# Reading a minibinder interface on a GerMN domain

The surface our binder covers is a spread of beta strands and their neighbouring loops, with both hydrophobic and charged side chains exposed. It belongs to a GerMN domain-containing protein from Streptomycetaceae.

Target sequence: MLSLVLSPEGTIVTTAQDQTAEPSAQVAVTLDGCAKEDARAVLTALSTSFPSDRSADDLPDDDETGRPTIWTATYDVSQTLALPGPARLSEPVTVTAQGGYRAVDRLRESLAEAFAVRVVGTAAGDQEQEAQLRLDNQ

Our starting binder has 73 residues and three helices: NSYYYMLRRAERQMRRKKGLPPLPGGSEYKFTLEKVEELIKFYEENREYYEPSSYKRAMKILKEFRDLLKAQQ

Here is the predicted structure of the unmutated complex.
């Protein structure tokens, strides 16, 4: 379990306090630089499989101010609820996923039901990774 | 629980904008009051790039930590 610790000098310290415990089943996802409709397709696919910090109705829509390029979500991949069907992208999308190695793998496996998925980069640590996943149409 | 990834994701995004290396996974990192206020300012200055739901969720957590840290002073 990952935790936040208040220190005596009045700071908040992020720790891998669960170095001896099971890895978190959470995966933090960022989409940057894609079209809104493509973000909607990717987030819809993930929301089919996993609960998230977004509400079920909270998908990219036309009411947004400006032209956003960054979407985020955090998913609980401990249990896959359903598999998404194939979906369409207007252009390839890069998903940045941060979490434990097995958790990121589960997220990738679900995305592979909707899209062609390649790992195009990683920044690895002892207990977790940041992976860049390239999504294309199947 | 999700606070861990949100704080580190926020710092990573700001570092990327500044051309600094990302935080390594699993490393200990301190978020001082000064750092949290810096992250809030970063999100405010870059609000137009964030989808509203993504912005609101991040700012809620950052402001909660700011208030927590201020209460310790």
């Amino acid at each position: 379990m990952l935790s936040l610790v208040l220190s005596p000098e009045g700071t908040i310290v992020t720790t891998a306090q669960d170095q001896t415990a099971e890895p978190s089943a959470q995966v933090a996802v960022t989409l940057d630089g894609c079209a809104k409709e493509d973000a909607r397709a990717v987030l819809t696919a993930l929301s089919t499989s996993f609960p998230s910090d977004r509400s079920a109705d909270d998908l990219p829509d036309d009411d947004e101010t400006g032209r956003p390029t960054i979407w985020t979500a955090t998913y609980d991949v401990s249990q896959t609820l359903a598999l998404p069907g194939p979906a369409r992208l207007s252009e390839p999308v890069t998903v940045t996923a941060q979490g434990g190695y097995r958790a990121v793998d589960r997220l990738r496996e679900s995305l592979a039901e909707a899209f062609a998925v390649r790992v195009v980069g990683t920044a690895a640590g002892d207990q977790e990774q940041e992976a860049q996943l390239r999504l294309d149409n199947q | 629980n999700s606070y861990y990834y949100m704080l580190r994701r926020a710092e990573r995004q700001m570092r990327r904008k500044k051309g600094l290396p990302p935080l390594p996974g699993g490393s200990e990192y301190k978020f001082t009051l000064e750092k949290v206020e810096e992250l809030i300012k970063f999100y405010e200055e870059n609000r137009e790039y964030y989808e509203p739901s993504s912005y609101k969720r991040a700012m809620k957590i950052l402001k909660e930590f700011r208030d927590l840290l201020k209460a310790q002073q």

Nothing here is measured in a lab; structures and outcomes alike are computed. At each step, a script edits the running best, and we compare the two.

## The binder's loops and helix 3

Step 1, p.Glu28Val + p.Ser53Glu, is flagged for a possible affinity loss in the prediction. Binder loop residue 28 stops packing against target Val13. On helix 3, Ser53's hydrogen bond to target Asp58 disappears, and a glutamate plausibly makes a poor neighbour for that acid.

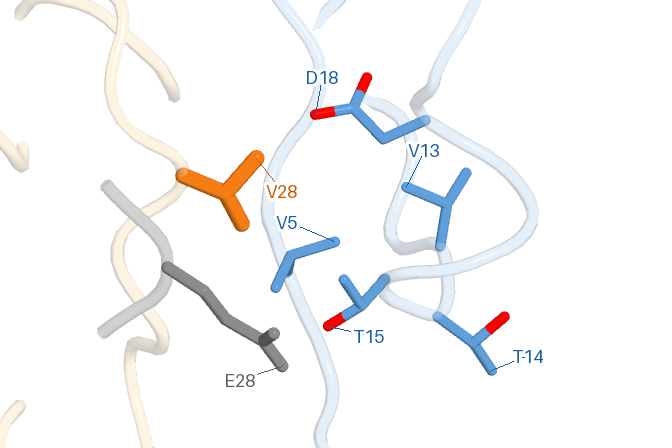
p.Glu28Val near target Val13 and Thr15, with the old side chain gray, the new orange and target residues blue. Dashes in these pictures mark polar contacts in a single prediction; the text follows the consensus of the predictions, so the two can differ.

For step 2, p.Arg16Tyr + p.Arg57Trp, the predicted call is far worse. The binder cannot be placed confidently. Its helix 1 Arg16 only grazed the target, but Arg57 on helix 3 made a salt bridge with target Asp53, which tryptophan cannot supply.

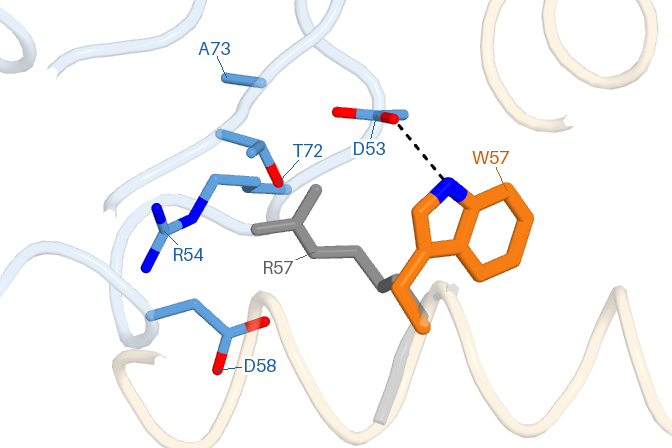
p.Arg57Trp beside target Asp53, Arg54 and Thr72.

In step 3, the expected effect of p.Tyr29Leu + p.Tyr50Thr + p.Pro52Asn on affinity is detrimental. Binder Leu29 keeps the backbone bonds to target Thr14, and Asn52 gains a hydrogen bond to target Glu64. However, the smaller Thr50 hardly reaches target Ile70, and lost packing may outweigh that gain.

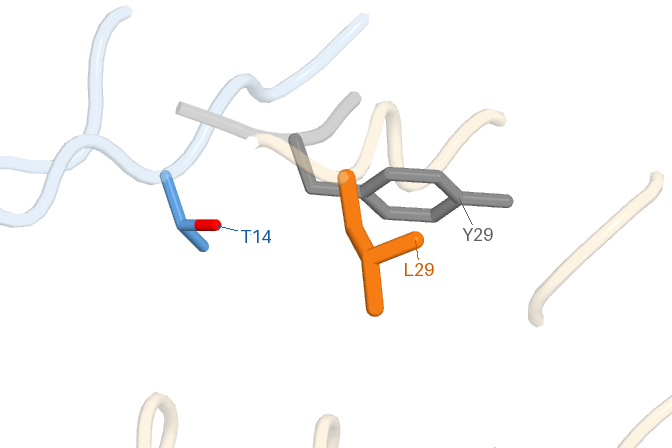
p.Tyr29Leu beside target Thr14.

If we introduce p.Glu51Gln + p.Phe65Leu, step 4, the predicted verdict is severe impairment. No reliable pose emerges. The binder gives up the loop charge that paired with target Arg54, along with a helix 3 ring that rested on target Leu4 and Ile12.

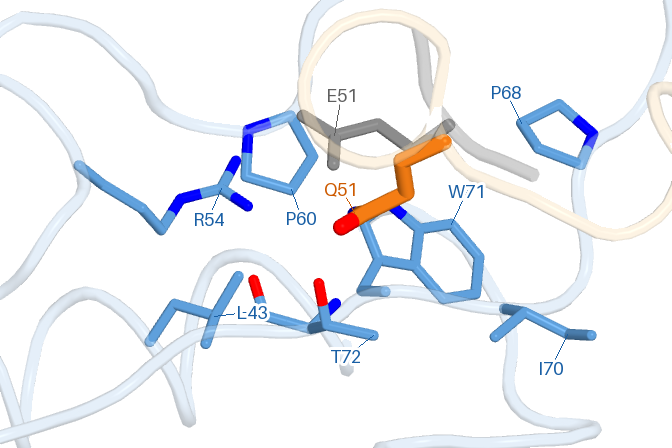
p.Glu51Gln, laid onto the earlier pose, near target Arg54, Ile70 and Trp71.

Step 5, p.Glu28Arg + p.Glu48Met, is flagged as probably neutral for predicted affinity. Binder residue 28 leaves target Val13, while residue 48 on helix 2 still only brushes the target. The pose moves, and binder Arg57 gains a salt bridge with target Asp58, perhaps offsetting lost helix 1 packing.

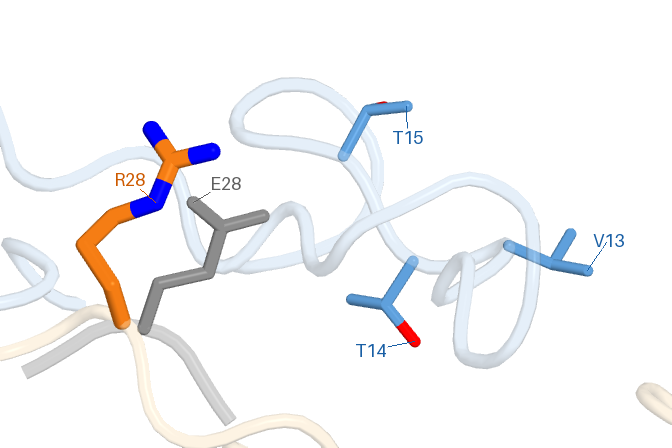
p.Glu28Arg near target Val13, Thr14 and Thr15.

## Helices 1 and 3 against the sheet

For step 6, p.Arg9Met + p.Glu51Asp, the predicted call is better. On binder helix 1, methionine trades arginine's hydrogen bonds to the target backbone for packing on target Ala28, and still touches Thr72. The shorter Asp51 keeps its salt bridge with target Arg54 but no longer crowds the like-charged target Asp58. Either could help, and both carry forward in the running best.

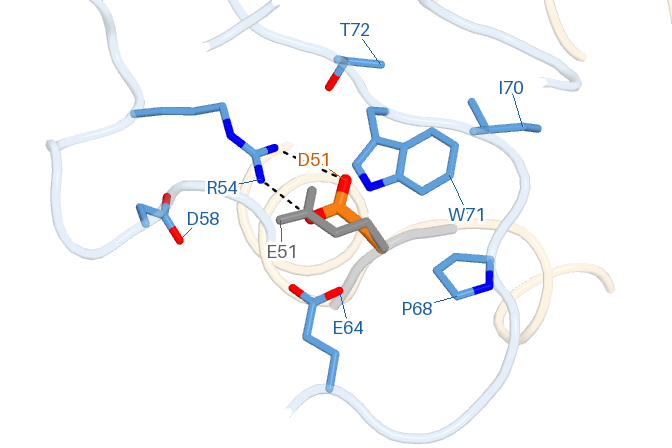
p.Glu51Asp among target Arg54, Asp58, Glu64 and Trp71.

In step 7, the expected effect of p.Tyr4Gln + p.Arg57Leu + p.Gln72Asn is strongly detrimental. Binder residue 4 loses its hydrogen bond to target Glu128, though Asn72 picks up target Leu6. Binder Leu57 still touches target Asp53, but offers neither the salt bridge nor the hydrogen bond to the target's Thr72 backbone.

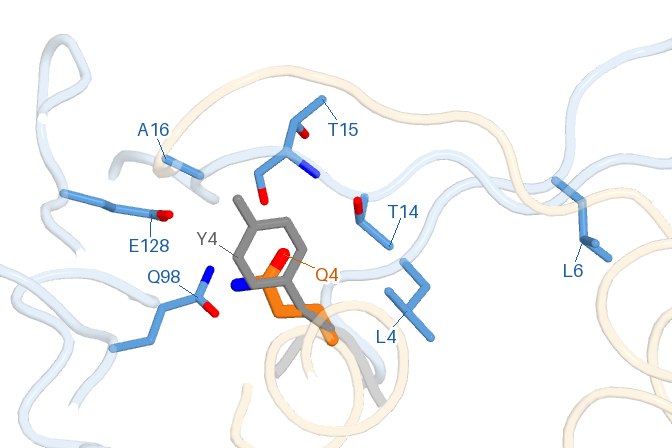
p.Tyr4Gln near target Leu4, Thr14 and Glu128.

With p.Leu7Tyr + p.Arg57Tyr, step 8, binding is predicted to be badly impaired. Binder residue 7 has no steady contact either way. Tyr57 merely packs against target Asp53, and the pose shifts. The missing arginine charge and backbone bond are again likely culprits.

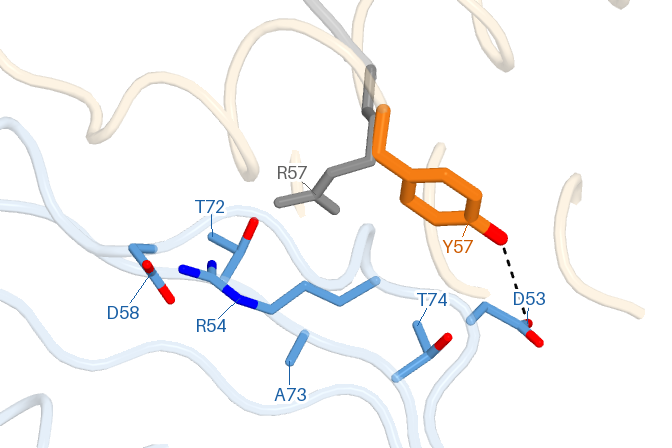
p.Arg57Tyr beside target Asp53, Arg54 and Thr72.

Step 9, p.Tyr4Leu + p.Tyr50Phe + p.Gln72Glu, flags no real change in predicted affinity. Binder Phe50 still packs on target Ile70, so the hydroxyl looks dispensable. Binder Leu4 lets go of target Glu128, and Glu72 has no steady partner. Tolerance at position 4 strengthens our suspicion of Leu57 in step 7.

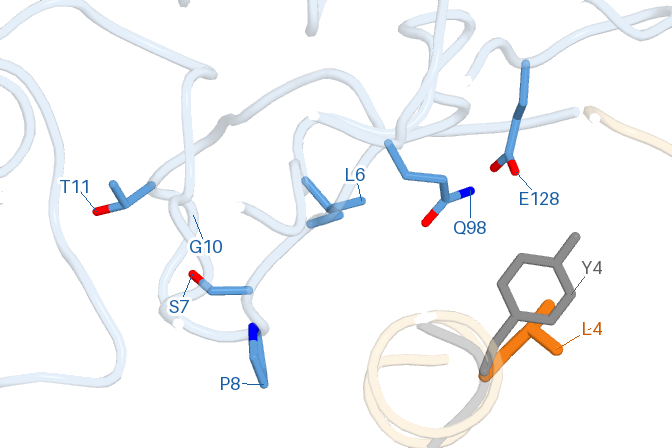
p.Tyr4Leu with target Leu6, Gln98 and Glu128.

For step 10, p.Tyr29Trp + p.Phe65His, the predicted call is no difference. Binder residue 29 has no steady contact before or after. His65 gives up the packing on target Leu4 and Ile12, and the pose moves, apparently at little cost. In hindsight, that points toward the lost charge in step 4.

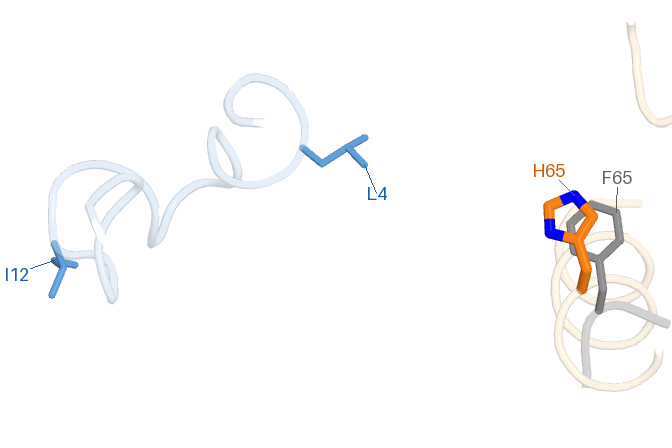
p.Phe65His with target Leu4 and Ile12.

In step 11, the expected effect of p.Gln13Glu + p.Arg16Pro + p.Ser54Arg is very detrimental. The model finds no convincing placement. Proline removes binder Arg16's salt bridge with target Asp32 and may distort helix 1, where Gln13 had only glancing contacts. A bulky, positive arginine also replaces the serine that hydrogen-bonded to target Arg54 and Thr72.

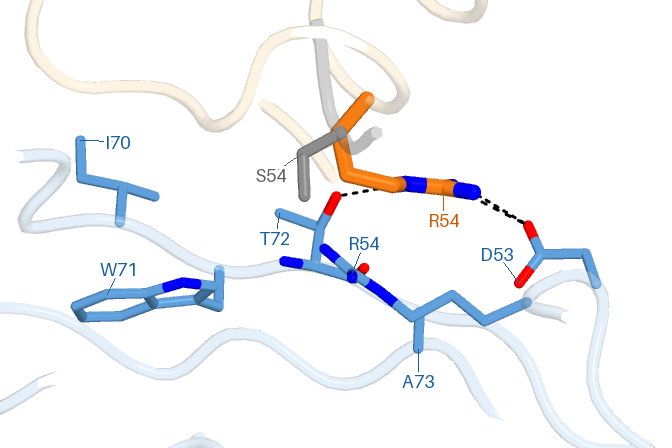
p.Ser54Arg near target Asp53, Arg54 and Thr72.

If we try p.Tyr3Met + p.Ser54Gln, step 12, the predicted verdict is heavy impairment. Binder residue 3 loses only a faint touch on target Ile12. Binder Gln54 still bonds to target Thr72 and switches its other hydrogen bond from target Arg54 to Asp53. These contacts don't readily explain so large a drop.

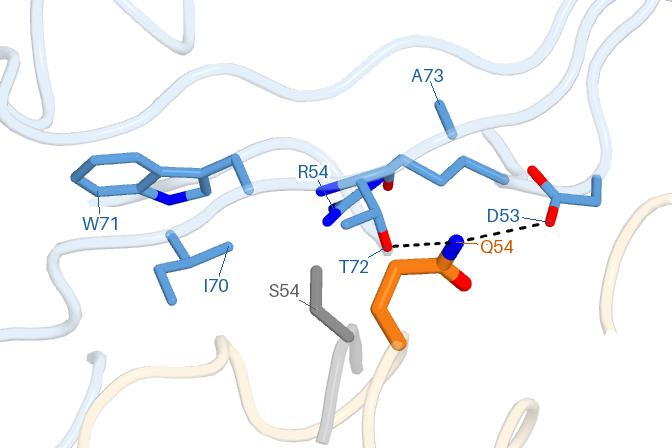
p.Ser54Gln near target Asp53, Arg54 and Thr72.

## The loop after helix 1 and the helical faces

Step 13, p.Gly26Asp + p.Tyr29Phe, is flagged for a possible gain in predicted affinity. Binder Gly26 offered one backbone bond to target Glu128. Aspartate lies along target Gly125 to Glu128 and bonds to the backbone of Asp126 and Gln127. Carboxylates suit exposed backbone amides, which may explain the gain, since binder Phe29 makes no steady contact. Both edits join the running best.

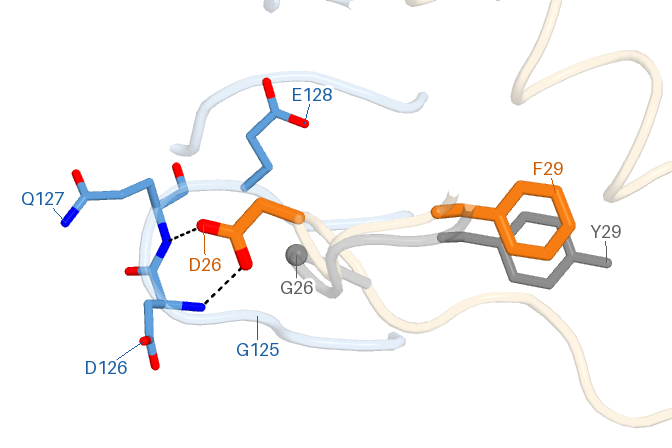
p.Gly26Asp + p.Tyr29Phe with target Gly125, Asp126, Gln127 and Glu128.

For step 14, p.Arg16Lys + p.Tyr49Leu + p.Tyr50Met, the predicted call is much worse. Binder Arg16 has been pairing with target Glu130, and lysine fails to hold that bridge despite its charge. Binder Leu49 keeps its backbone bonds but stops packing on target Ile70, which Met50 still touches. The pose shifts, and we cannot single out one edit.

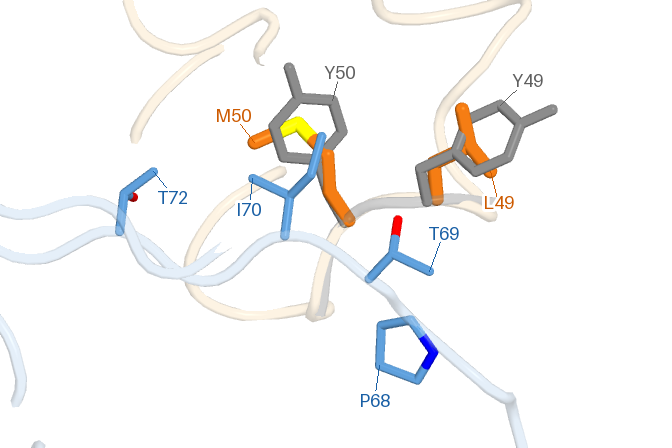
p.Tyr49Leu + p.Tyr50Met against target Pro68, Thr69 and Ile70.

In step 15, the expected effect of p.Leu7Ser + p.Ser53Gly is sharply detrimental. Binder Leu7, by now packed on target Leu6, loses that contact, and Gly53 has no hydroxyl for target Asp58. The pose moves; glycine may also loosen helix 3.

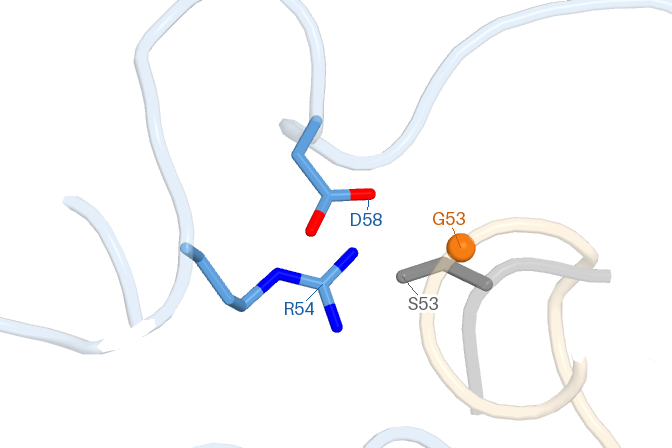
p.Ser53Gly near target Arg54 and Asp58.

With p.Tyr5Leu + p.Leu23Pro + p.Asn46Gly, step 16, the predicted verdict is improvement. Binder Leu5 exchanges tyrosine's broad contacts for compact packing on target Ala28 and Thr74. Binder Pro23 skims target Ala123, and Gly46 stays out of contact. Helix 1 gains salt bridges from its Arg8 to target Glu128 and its Lys17 to target Asp32, perhaps because it sits differently. All three edits enter the running best, sharing the credit.

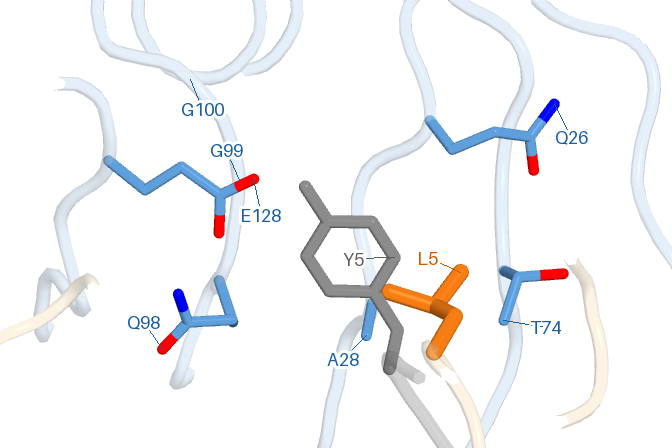
p.Tyr5Leu among target Gln26, Ala28, Thr74 and Gln98.

Step 17, p.Arg16Asn + p.Phe29Lys + p.Ser53Ala, flags a large predicted affinity loss. Binder Asn16 drops the bridge to target Glu130, Ala53 touches target Asp58 without hydrogen bonding, and Lys29 hardly engages. The two lost polar links are plausible causes.

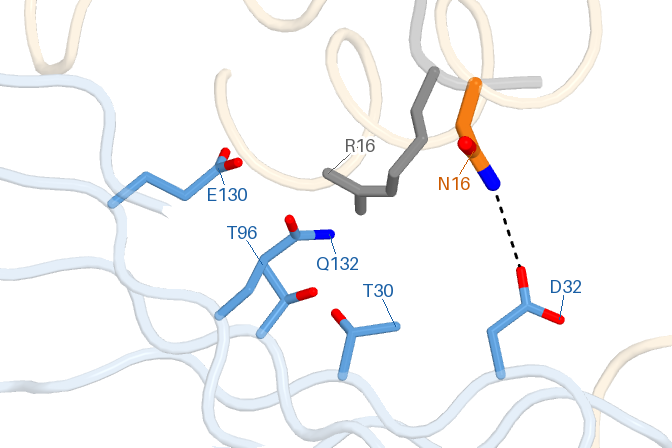
p.Arg16Asn near target Asp32, Thr96 and Glu130.

For step 18, p.Phe31Ser + p.Ser54Leu, the predicted call is far worse. No trustworthy pose forms. Binder loop residue Phe31 only grazed the target, though it might support the binder's fold. Leucine at binder position 54 is bulkier than serine and lacks its hydrogen-bonding hydroxyl.

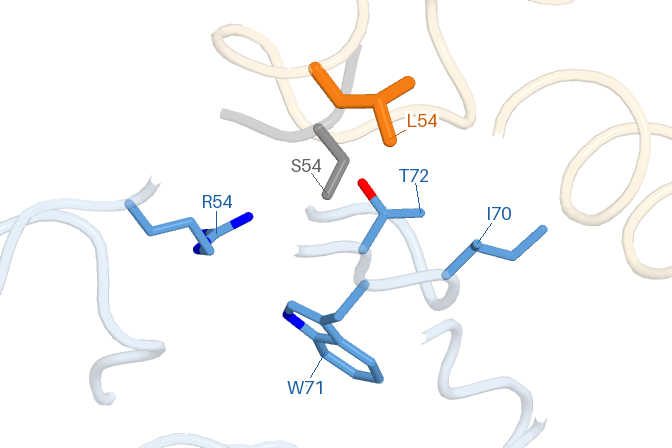
p.Ser54Leu near target Arg54, Trp71 and Thr72.

## What this target wants

The overall best comes from step 16 and retains the edits of steps 6 and 13. Its interface is confidently modelled, and it is predicted to bind far better than the start.

Final sequence: NSYYLMLRMAERQMRRKKGLPPPPGDSEFKFTLEKVEELIKFYEEGREYYDPSSYKRAMKILKEFRDLLKAQQ

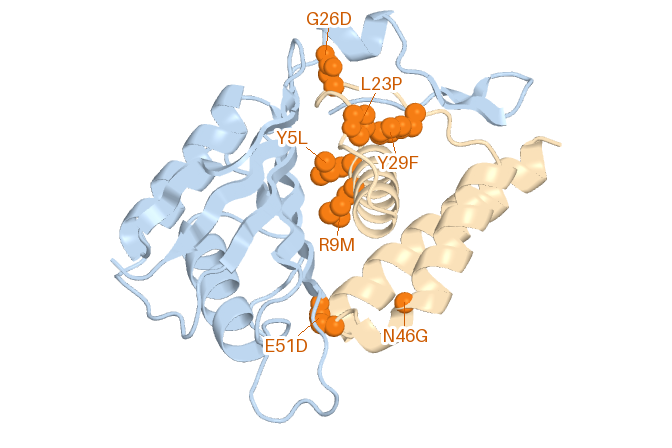
The final complex, with the target pale blue, the binder pale orange and side chains that differ from the start as orange spheres.

Because edits always come in groups, each preference remains an inference. Around the target's Ile70 to Thr72 strand, the predictions favor aromatic side chains at binder positions 49 and 50, and an acid at 51, perhaps best as aspartate, facing target Arg54. They favor small hydroxyls at binder 53 and 54, for target Asp58 and Thr72, and arginine at 57 for target Asp53.

On binder helix 1, they favor flexible or branched hydrophobic residues at 5 and 9 over target Ala28, with positive side chains at 8, 12, 16 and 17 meeting target Glu128, Glu130 and Asp32. Binder Asp26 appears to suit the backbone of the target's Asp126 loop, while binder positions 4, 65 and 72 look more forgiving.

The predictions argue against neutralizing binder position 51 or replacing its Arg16, Ser53, Ser54 or Arg57: every variant that does so fares worse.